The target is a YopX protein domain-containing protein from Maribacter sp.

Target sequence: MKSQELRIGNWVDFEYGETERTYGFETQIEDAEDLVQIEHGNMKCRAIPLTKEWLEKFGFVKKTHSYTKDRISIKEQRKGYYFYHTGMEIKYVHQVQNLYYALTNEELTLKDETVIKD

Starting nanobody, numbered sequentially along the chain: QVQLQESGGGLVQAGSSLRLACAATGSISKVKSWGWYRQAPGKQRGMVAIIQSEVLTKYADSVKGRFTISRDNAKNTVYLQMNSLKPEDTATYYCHAIIRERGGGDYKFDAYWGQGTQVTVSS

Predicted starting complex, target first:
């Protein structure tokens, strides 16, 4: 991935190694140093494929053929996700974060449903 | 280099509570993700709980509502509060940490495991 595609707060799948295997873990880019290290190839990461579960975690609400939050609508079509107004394909979690920020000047936050305890 | 040390395990009766702790020592870098895993004899090690922030936690279905993961960043320590323990919770519990390494020319993520602490729940 190029650092030009990424912003602080973007969710990515970082690589890490244990003994004989390389694993991934999904977390947010924390600061400009992370971006520098990604650009230099010292921290390897992969884009996280967008899923309906991620859209729901961000607070998008399922409609008949789309997911909507505020005035932003994302079509679900043939296992792909597309920005309603332009038809641009949205493949990755960080792309929906950046689209939302560009249109609202606010960051997407995760809903707490998976972390709330009775 | 970082070392993880678990504590708080033991033998308890079903319905009891235990609190596990795991402290990181050594070259202390920022811990990105803490986890608790468990392994019973003859079984694979499985995830119990993960915490990346106060609002970013994940639990195995079998422990939801009974176990709570928390952390203390100032002490580089993660906790697992285990309530309503069942015999099937009997296992060795392992602490796991993903730490971002900075300095020494290395900017990467590494994972560390503790040696494990035994939790035994009798009927």
């Amino acid at each position: 991935m190029k650092s030009q595609e990424l912003r602080i707060g973007n969710w990515v799948d970082f690589e890490y190694g244990e003994t004989e295997r390389t694993y991934g873990f999904e977390t947010q880019i924390e600061d400009a140093e992370d971006l520098v290290q990604i650009e230099h190839g010292n921290m390897k990461c992969r884009a996280i494929p967008l899923t309906k579960e991620w859209l729901e975690k961000f607070g998008f609400v399922k409609k008949t053929h789309s997911y909507t939050k505020d005035r932003i609508s994302i079509k679900e079509q043939r296992k792909g996700y597309y920005f309603y107004h332009t038809g641009m394909e949205i493949k990755y979690v960080h792309q929906v974060q950046n689209l939302y920020y560009a249109l609202t000047n606010e960051e997407l936050t995760l809903k707490d449903e998976t972390v709330i305890k009775d | 280099q970082v070392q993880l040390q678990e504590s708080g395990g033991g033998l308890v009766q079903a319905g009891s509570s235990l609190r596990l702790a795991c402290a990181a020592t050594g070259s202390i870098s920022k811990v990105k993700s803490w986890g608790w895993y468990r392994q019973a004899p003859g079984k694979q090690r499985g995830m119990v709980a993960i915490i990346q922030s106060e609002v970013l936690t994940k639990y195995a279905d079998s422990v939801k509502g009974r176990f709570t993961i928390s952390r203390d960043n100032a002490k580089n320590t993660v906790y697992l509060q285990m309530n309503s323990l069942k015999p099937e919770d009997t296992a060795t519990y392992y602490c796991h940490a993903i730490i971002r390494e900075r300095g020494g020319g290395d900017y990467k993520f590494d994972a560390y495991w503790g040696q494990g602490t035994q939790v035994t729940v009798s009927s």

All structures and binding effects here are computed, and would need experiments to confirm them.

The first step is K58N, at a binder CDR2 lysine with no lasting contact with the target. Between the starting design and the variant, neither is predicted to bind better. The asparagine finds no partner either, although the pose shifts and binder V55 leaves target D112. The start remains the working design.

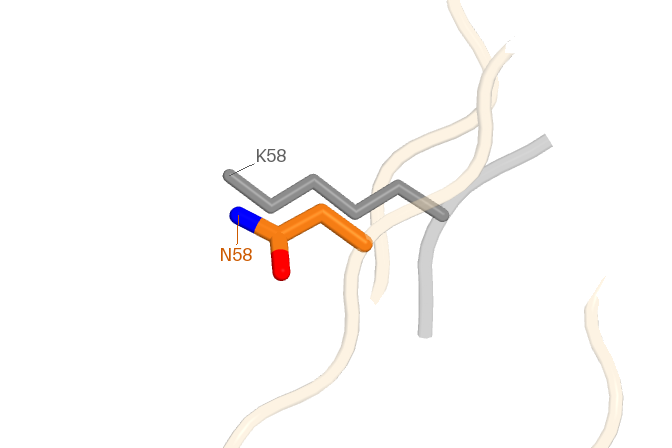
K58N, with the old side chain gray and the new one orange; target residues, blue in close-ups, are too distant to appear here. Here and below, any dashes link polar atoms that lie close in one sampled model; the discussion ignores those that don't recur across predictions.

Next is Y107H in CDR3, where the tyrosine lies against target E33 and Q37. The predicted verdict on binding is no real change. Histidine keeps target Q37 and trades E33 for M43, apparently an even exchange, so Y107 stays.

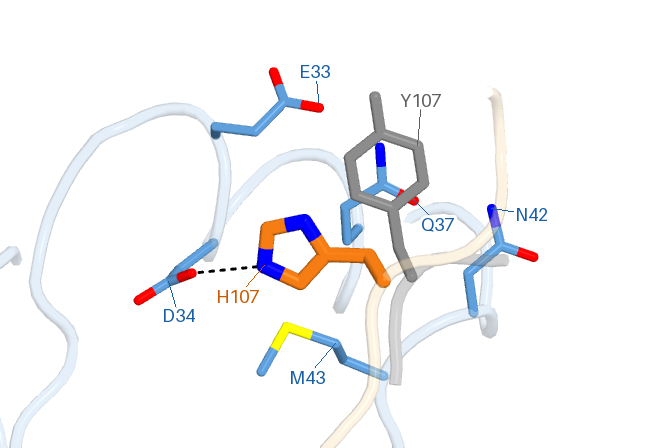
Y107H with target E33, Q37 and M43.

T57Y and F109Q come together. Binder T57 in CDR2 has no regular partner, while F109 in CDR3 nestles among target F14, F25 and M43. For this variant, computed affinity declines. It cannot be placed reliably on the target, and both mutations are dropped. I suspect the polar amide suits that hydrophobic patch poorly, but T57Y could also contribute.

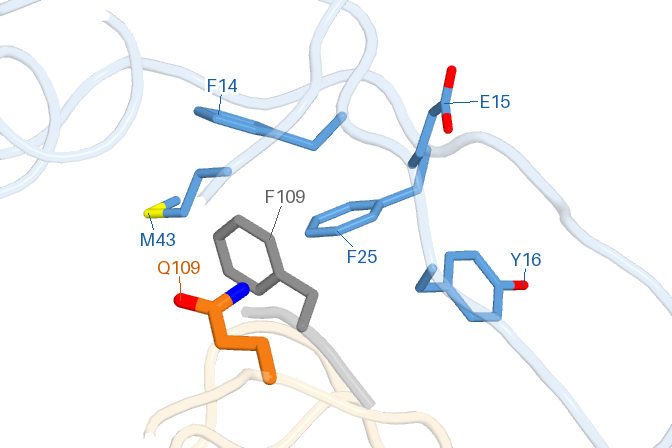
F109Q, laid onto the earlier pose, with target F14, Y16, F25 and M43.

A111L enlarges a CDR3 alanine that rests on target Y16 and E18. If we introduce it, we see looser predicted binding. No dependable pose emerges, so crowding by the leucine is only a guess. Alanine stays.

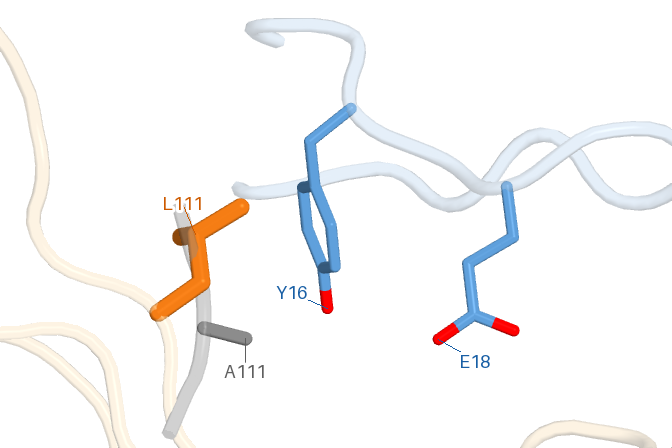
A111L with target Y16 and E18.

The next step pairs S33R in CDR1 with K108R in CDR3. The serine has no consistent contact, and the lysine grazes target M43. Predicted affinity afterwards stands above that of the working design, and both are kept. R33 lies against target F25 and hydrogen-bonds to the K117 backbone, while R108 holds nothing and binder V55 leaves target D112. The reach of R33 is a plausible explanation, though neither mutation is tested alone.

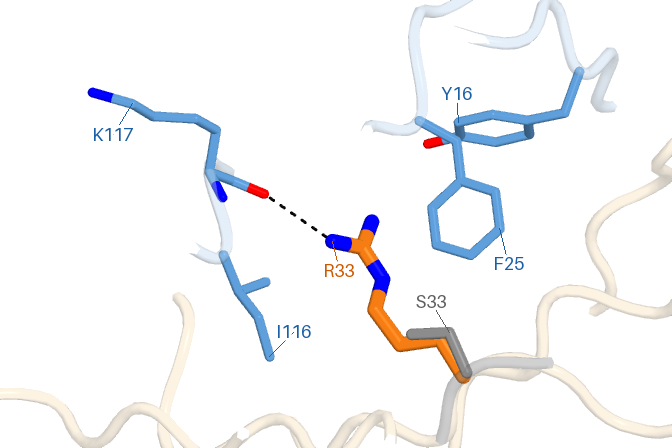
S33R with target Y16, F25, I116 and K117.

F109Y adds a hydroxyl to the ring sitting among target F14, F25 and M43. Of the working design and this variant, the better predicted binder is the variant, which is carried forward. Tyrosine contacts target F14, Y16 and M43, hydrogen-bonds to D34, and pairs backbone to backbone with G17. Binder K32 gains a salt bridge to target D34, while binder R102 loses one to D31. The gain may come from the loop settling against G17 while still covering the hydrophobic patch.

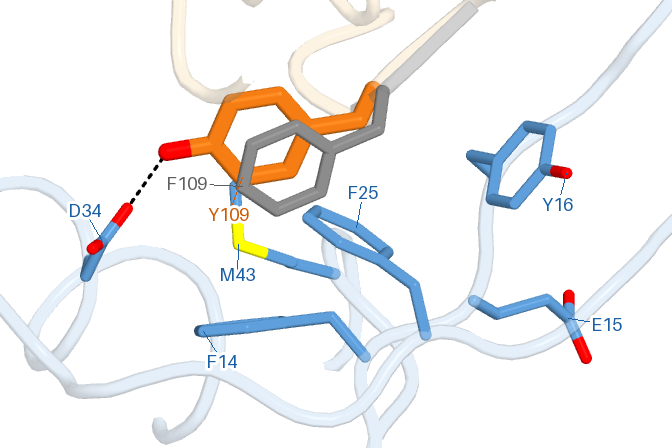
F109Y with target F14, Y16, F25, D34 and M43.

K58N returns in a different setting: the lysine now touches target I116, hydrogen-bonds to its backbone and forms a salt bridge with D118. The computed verdict is steady binding. Asparagine keeps both I116 interactions and adds target V115, and binder T57 makes a backbone hydrogen bond to I116. These may offset the lost salt bridge. K58 is retained.

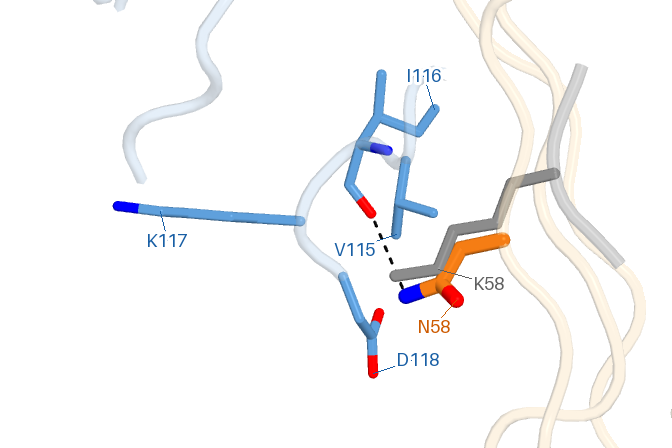
K58N with target V115, I116, K117 and D118.

L56P replaces a CDR2 leucine lying against target W11 and I116. Predicted affinity for this variant falls sharply, and leucine stays. Proline only skims target D112, E113 and T114, and binder Q52 loses its hydrogen bond to the target E26 backbone. Probably a hydrophobic anchor is gone, and proline's constrained backbone may also distort the loop.

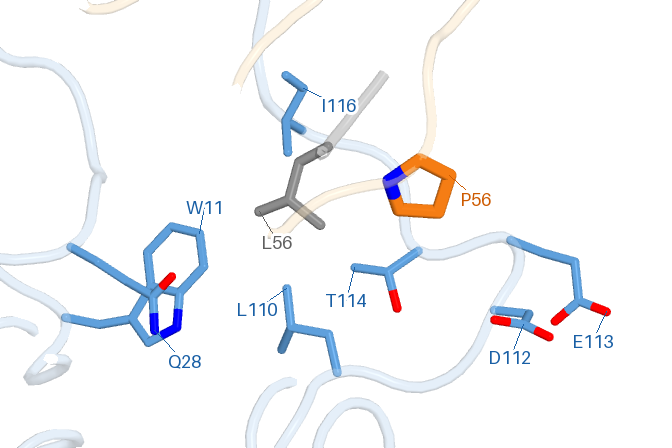
L56P with target W11, D112, E113, T114 and I116.

Y109L swaps the tyrosine that touches target F14, Y16 and M43 and bonds to G17 and D34. With it, we see much tighter predicted binding, and it joins the working design. Leucine contacts target F14, Y16, F25 and M43 together and keeps the G17 backbone bond. Binder S53 gains a hydrogen bond to target Q28, though binder K30 loses its salt bridge to E30. Each aromatic residue missed either Y16 or F25, so fit to the whole patch seems to matter more than a ring or a hydroxyl.

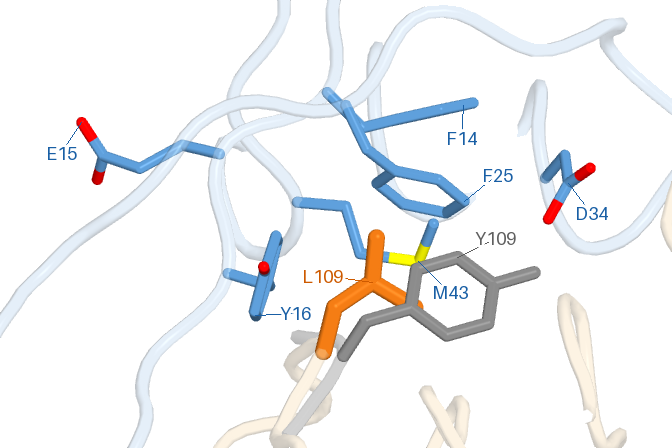
Y109L with target F14, Y16, F25, D34 and M43.

L56W and I98M alter the leucine on target W11 and I116 and a CDR3 isoleucine on target Y16 and F25. Modelled affinity stands far below that of the working design, so neither is kept. Tryptophan holds target W11 but exchanges I116 for L110, while methionine keeps the isoleucine's partners. Binder R33 and M47 lose target K117 and D118, respectively. The bulky indole may dislodge the target's C-terminal stretch, but I cannot separate its effect from that of I98M.

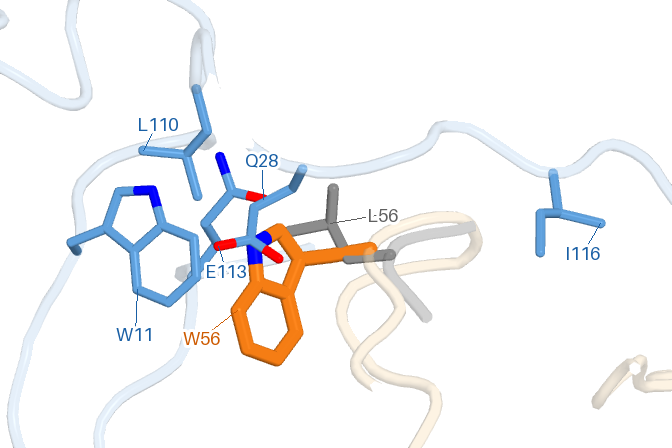
L56W with target W11, L110 and I116.

D110N neutralizes a CDR3 aspartate that only brushes target Y16 and G17. Of the two designs, neither is the better predicted binder. Asparagine makes the same glancing contacts, suggesting that this charge matters little. D110 remains.

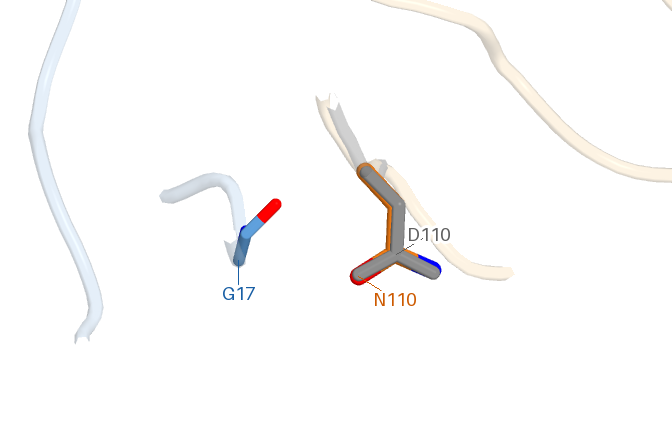
D110N with target G17.

Q52T and L109V shorten two side chains. Binder Q52 in CDR2 hydrogen-bonds to target T27 and the E26 backbone and touches I116, while L109 covers the hydrophobic patch. The predicted verdict is weaker binding, and the pair is discarded. Threonine keeps only target I116, and valine loses F14 and F25 while retaining Y16, M43 and the G17 bond. Either loss of reach could be responsible, and new salt bridges from binder K30 evidently do not compensate.

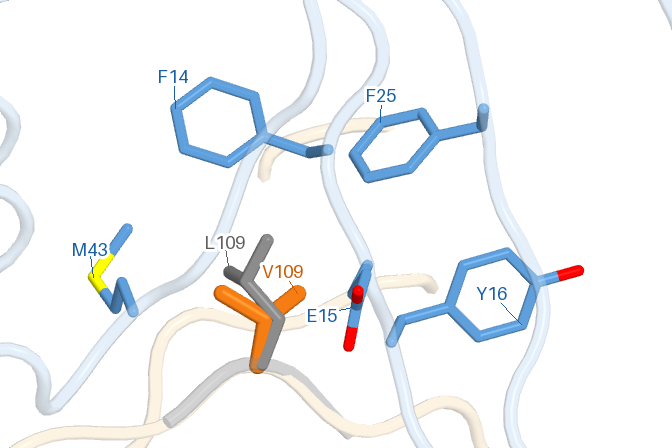
L109V with target F14, Y16, F25 and M43.

Y107D and R108H change CDR3 neighbours, the tyrosine on target E33 and Q37 and the arginine just reaching N42 and M43. For this variant, computed affinity holds steady. Aspartate gives up the tyrosine's contacts, but histidine settles against target Q37, N42 and M43, with a backbone bond to N42. One position seems to take over from the other. Neither mutation is adopted.

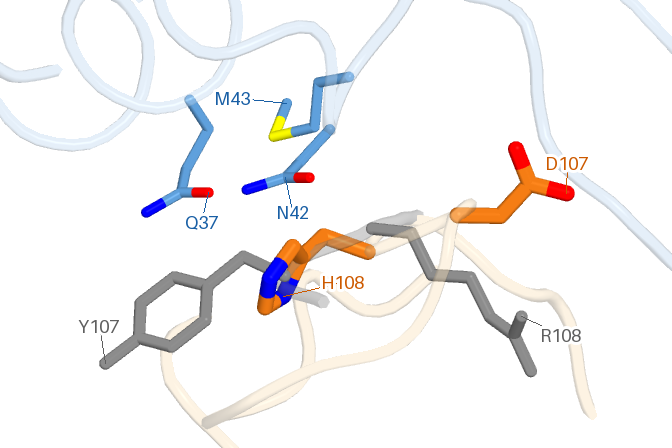
Y107D and R108H, with the old binder laid onto the new pose, beside target Q37, N42 and M43.

Y59F removes the hydroxyl from a CDR2 tyrosine that grazes target E113. If we make it, predicted binding stays about the same. Phenylalanine has no persistent contact, which suggests a peripheral position. A salt bridge from binder K58 to target D118 brings no clear benefit, and Y59 stays.

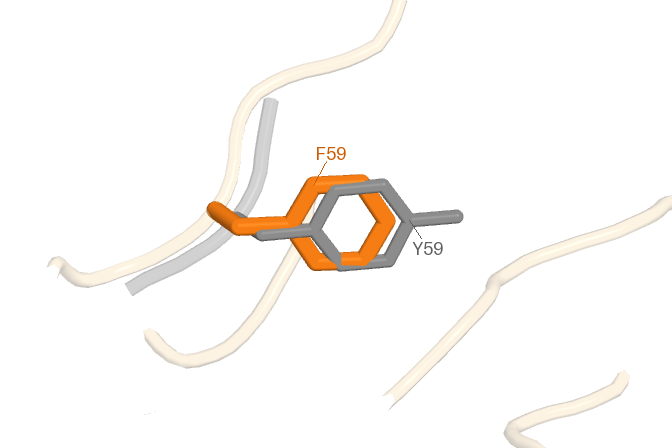
Y59F, with no target residue near enough to draw.

K32R alters a CDR1 lysine that lies on target F14 and F25 and forms salt bridges with E30 and D34. Predicted affinity stands level with that of the working design. Arginine keeps F25 and both bridges, losing target F14 but bonding to the Q28 backbone. Either long cation appears to serve, and lysine is retained.

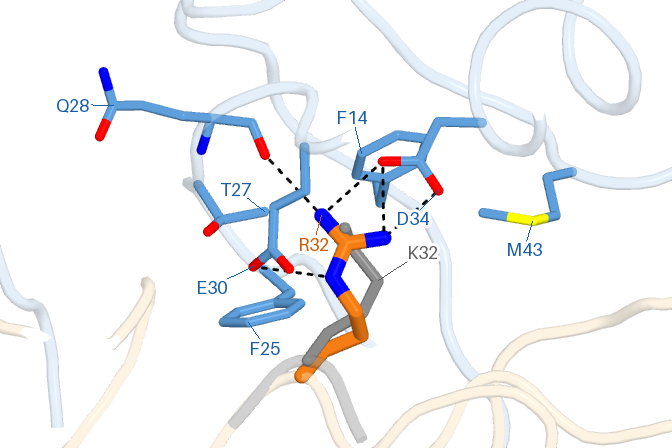
K32R with target F14, F25, Q28, E30 and D34.

R108G strips away a side chain in light contact with target N42 and M43. Between this variant and the working design, neither is expected to bind better. Glycine just brushes N42, and R108 stays. This arginine seems dispensable, which points indirectly to S33R in the earlier paired gain.

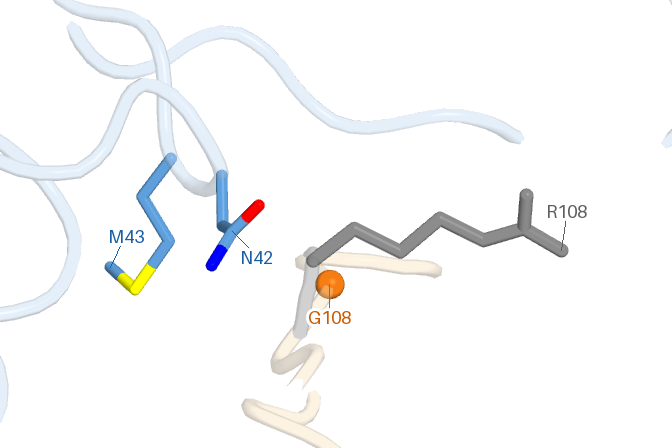
R108G with target N42 and M43.

The best design overall carries S33R, K108R and F109L, and is predicted to bind far better than the start: QVQLQESGGGLVQAGSSLRLACAATGSISKVKRWGWYRQAPGKQRGMVAIIQSEVLTKYADSVKGRFTISRDNAKNTVYLQMNSLKPEDTATYYCHAIIRERGGGDYRLDAYWGQGTQVTVSS

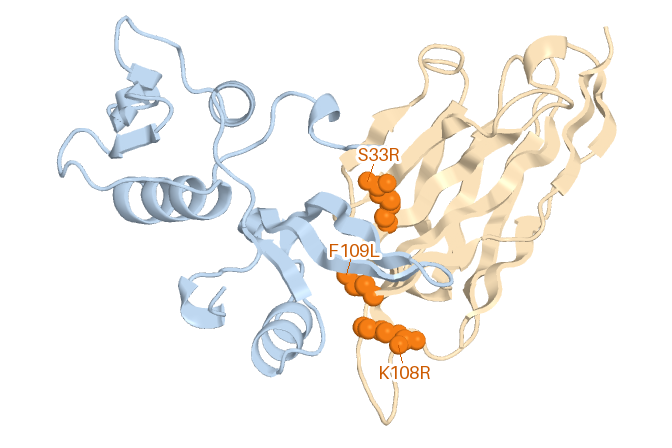
The final complex, with the target pale blue, the binder pale orange, and the side chains of S33R, K108R and F109L as orange spheres.

The predictions favor a binder that closely fits the target's hydrophobic patch of F14, Y16, F25 and M43. Leucine at binder position 109 does this best among the residues tried, supported by I98, a small alanine at 111 and backbone pairing with target G17. They also favor leucine at 56, against target W11 and I116, and a long cation at 32, facing target E30 and D34. The best model has arginine at 33 reaching the target K117 backbone and glutamine at 52 bonding to target E26 and T27, though both positions were varied only in pairs. Binder R100, H96 and W113 meet acidic target residues but are untested.

The changes to avoid are proline at 56 and leucine at 111 and, less certainly because they came in pairs, tryptophan at 56, a shorter residue at 52, and a polar or undersized one at 109. The substitutions tried at binder positions 58, 59, 107, 108 and 110 appear to make little difference to predicted binding.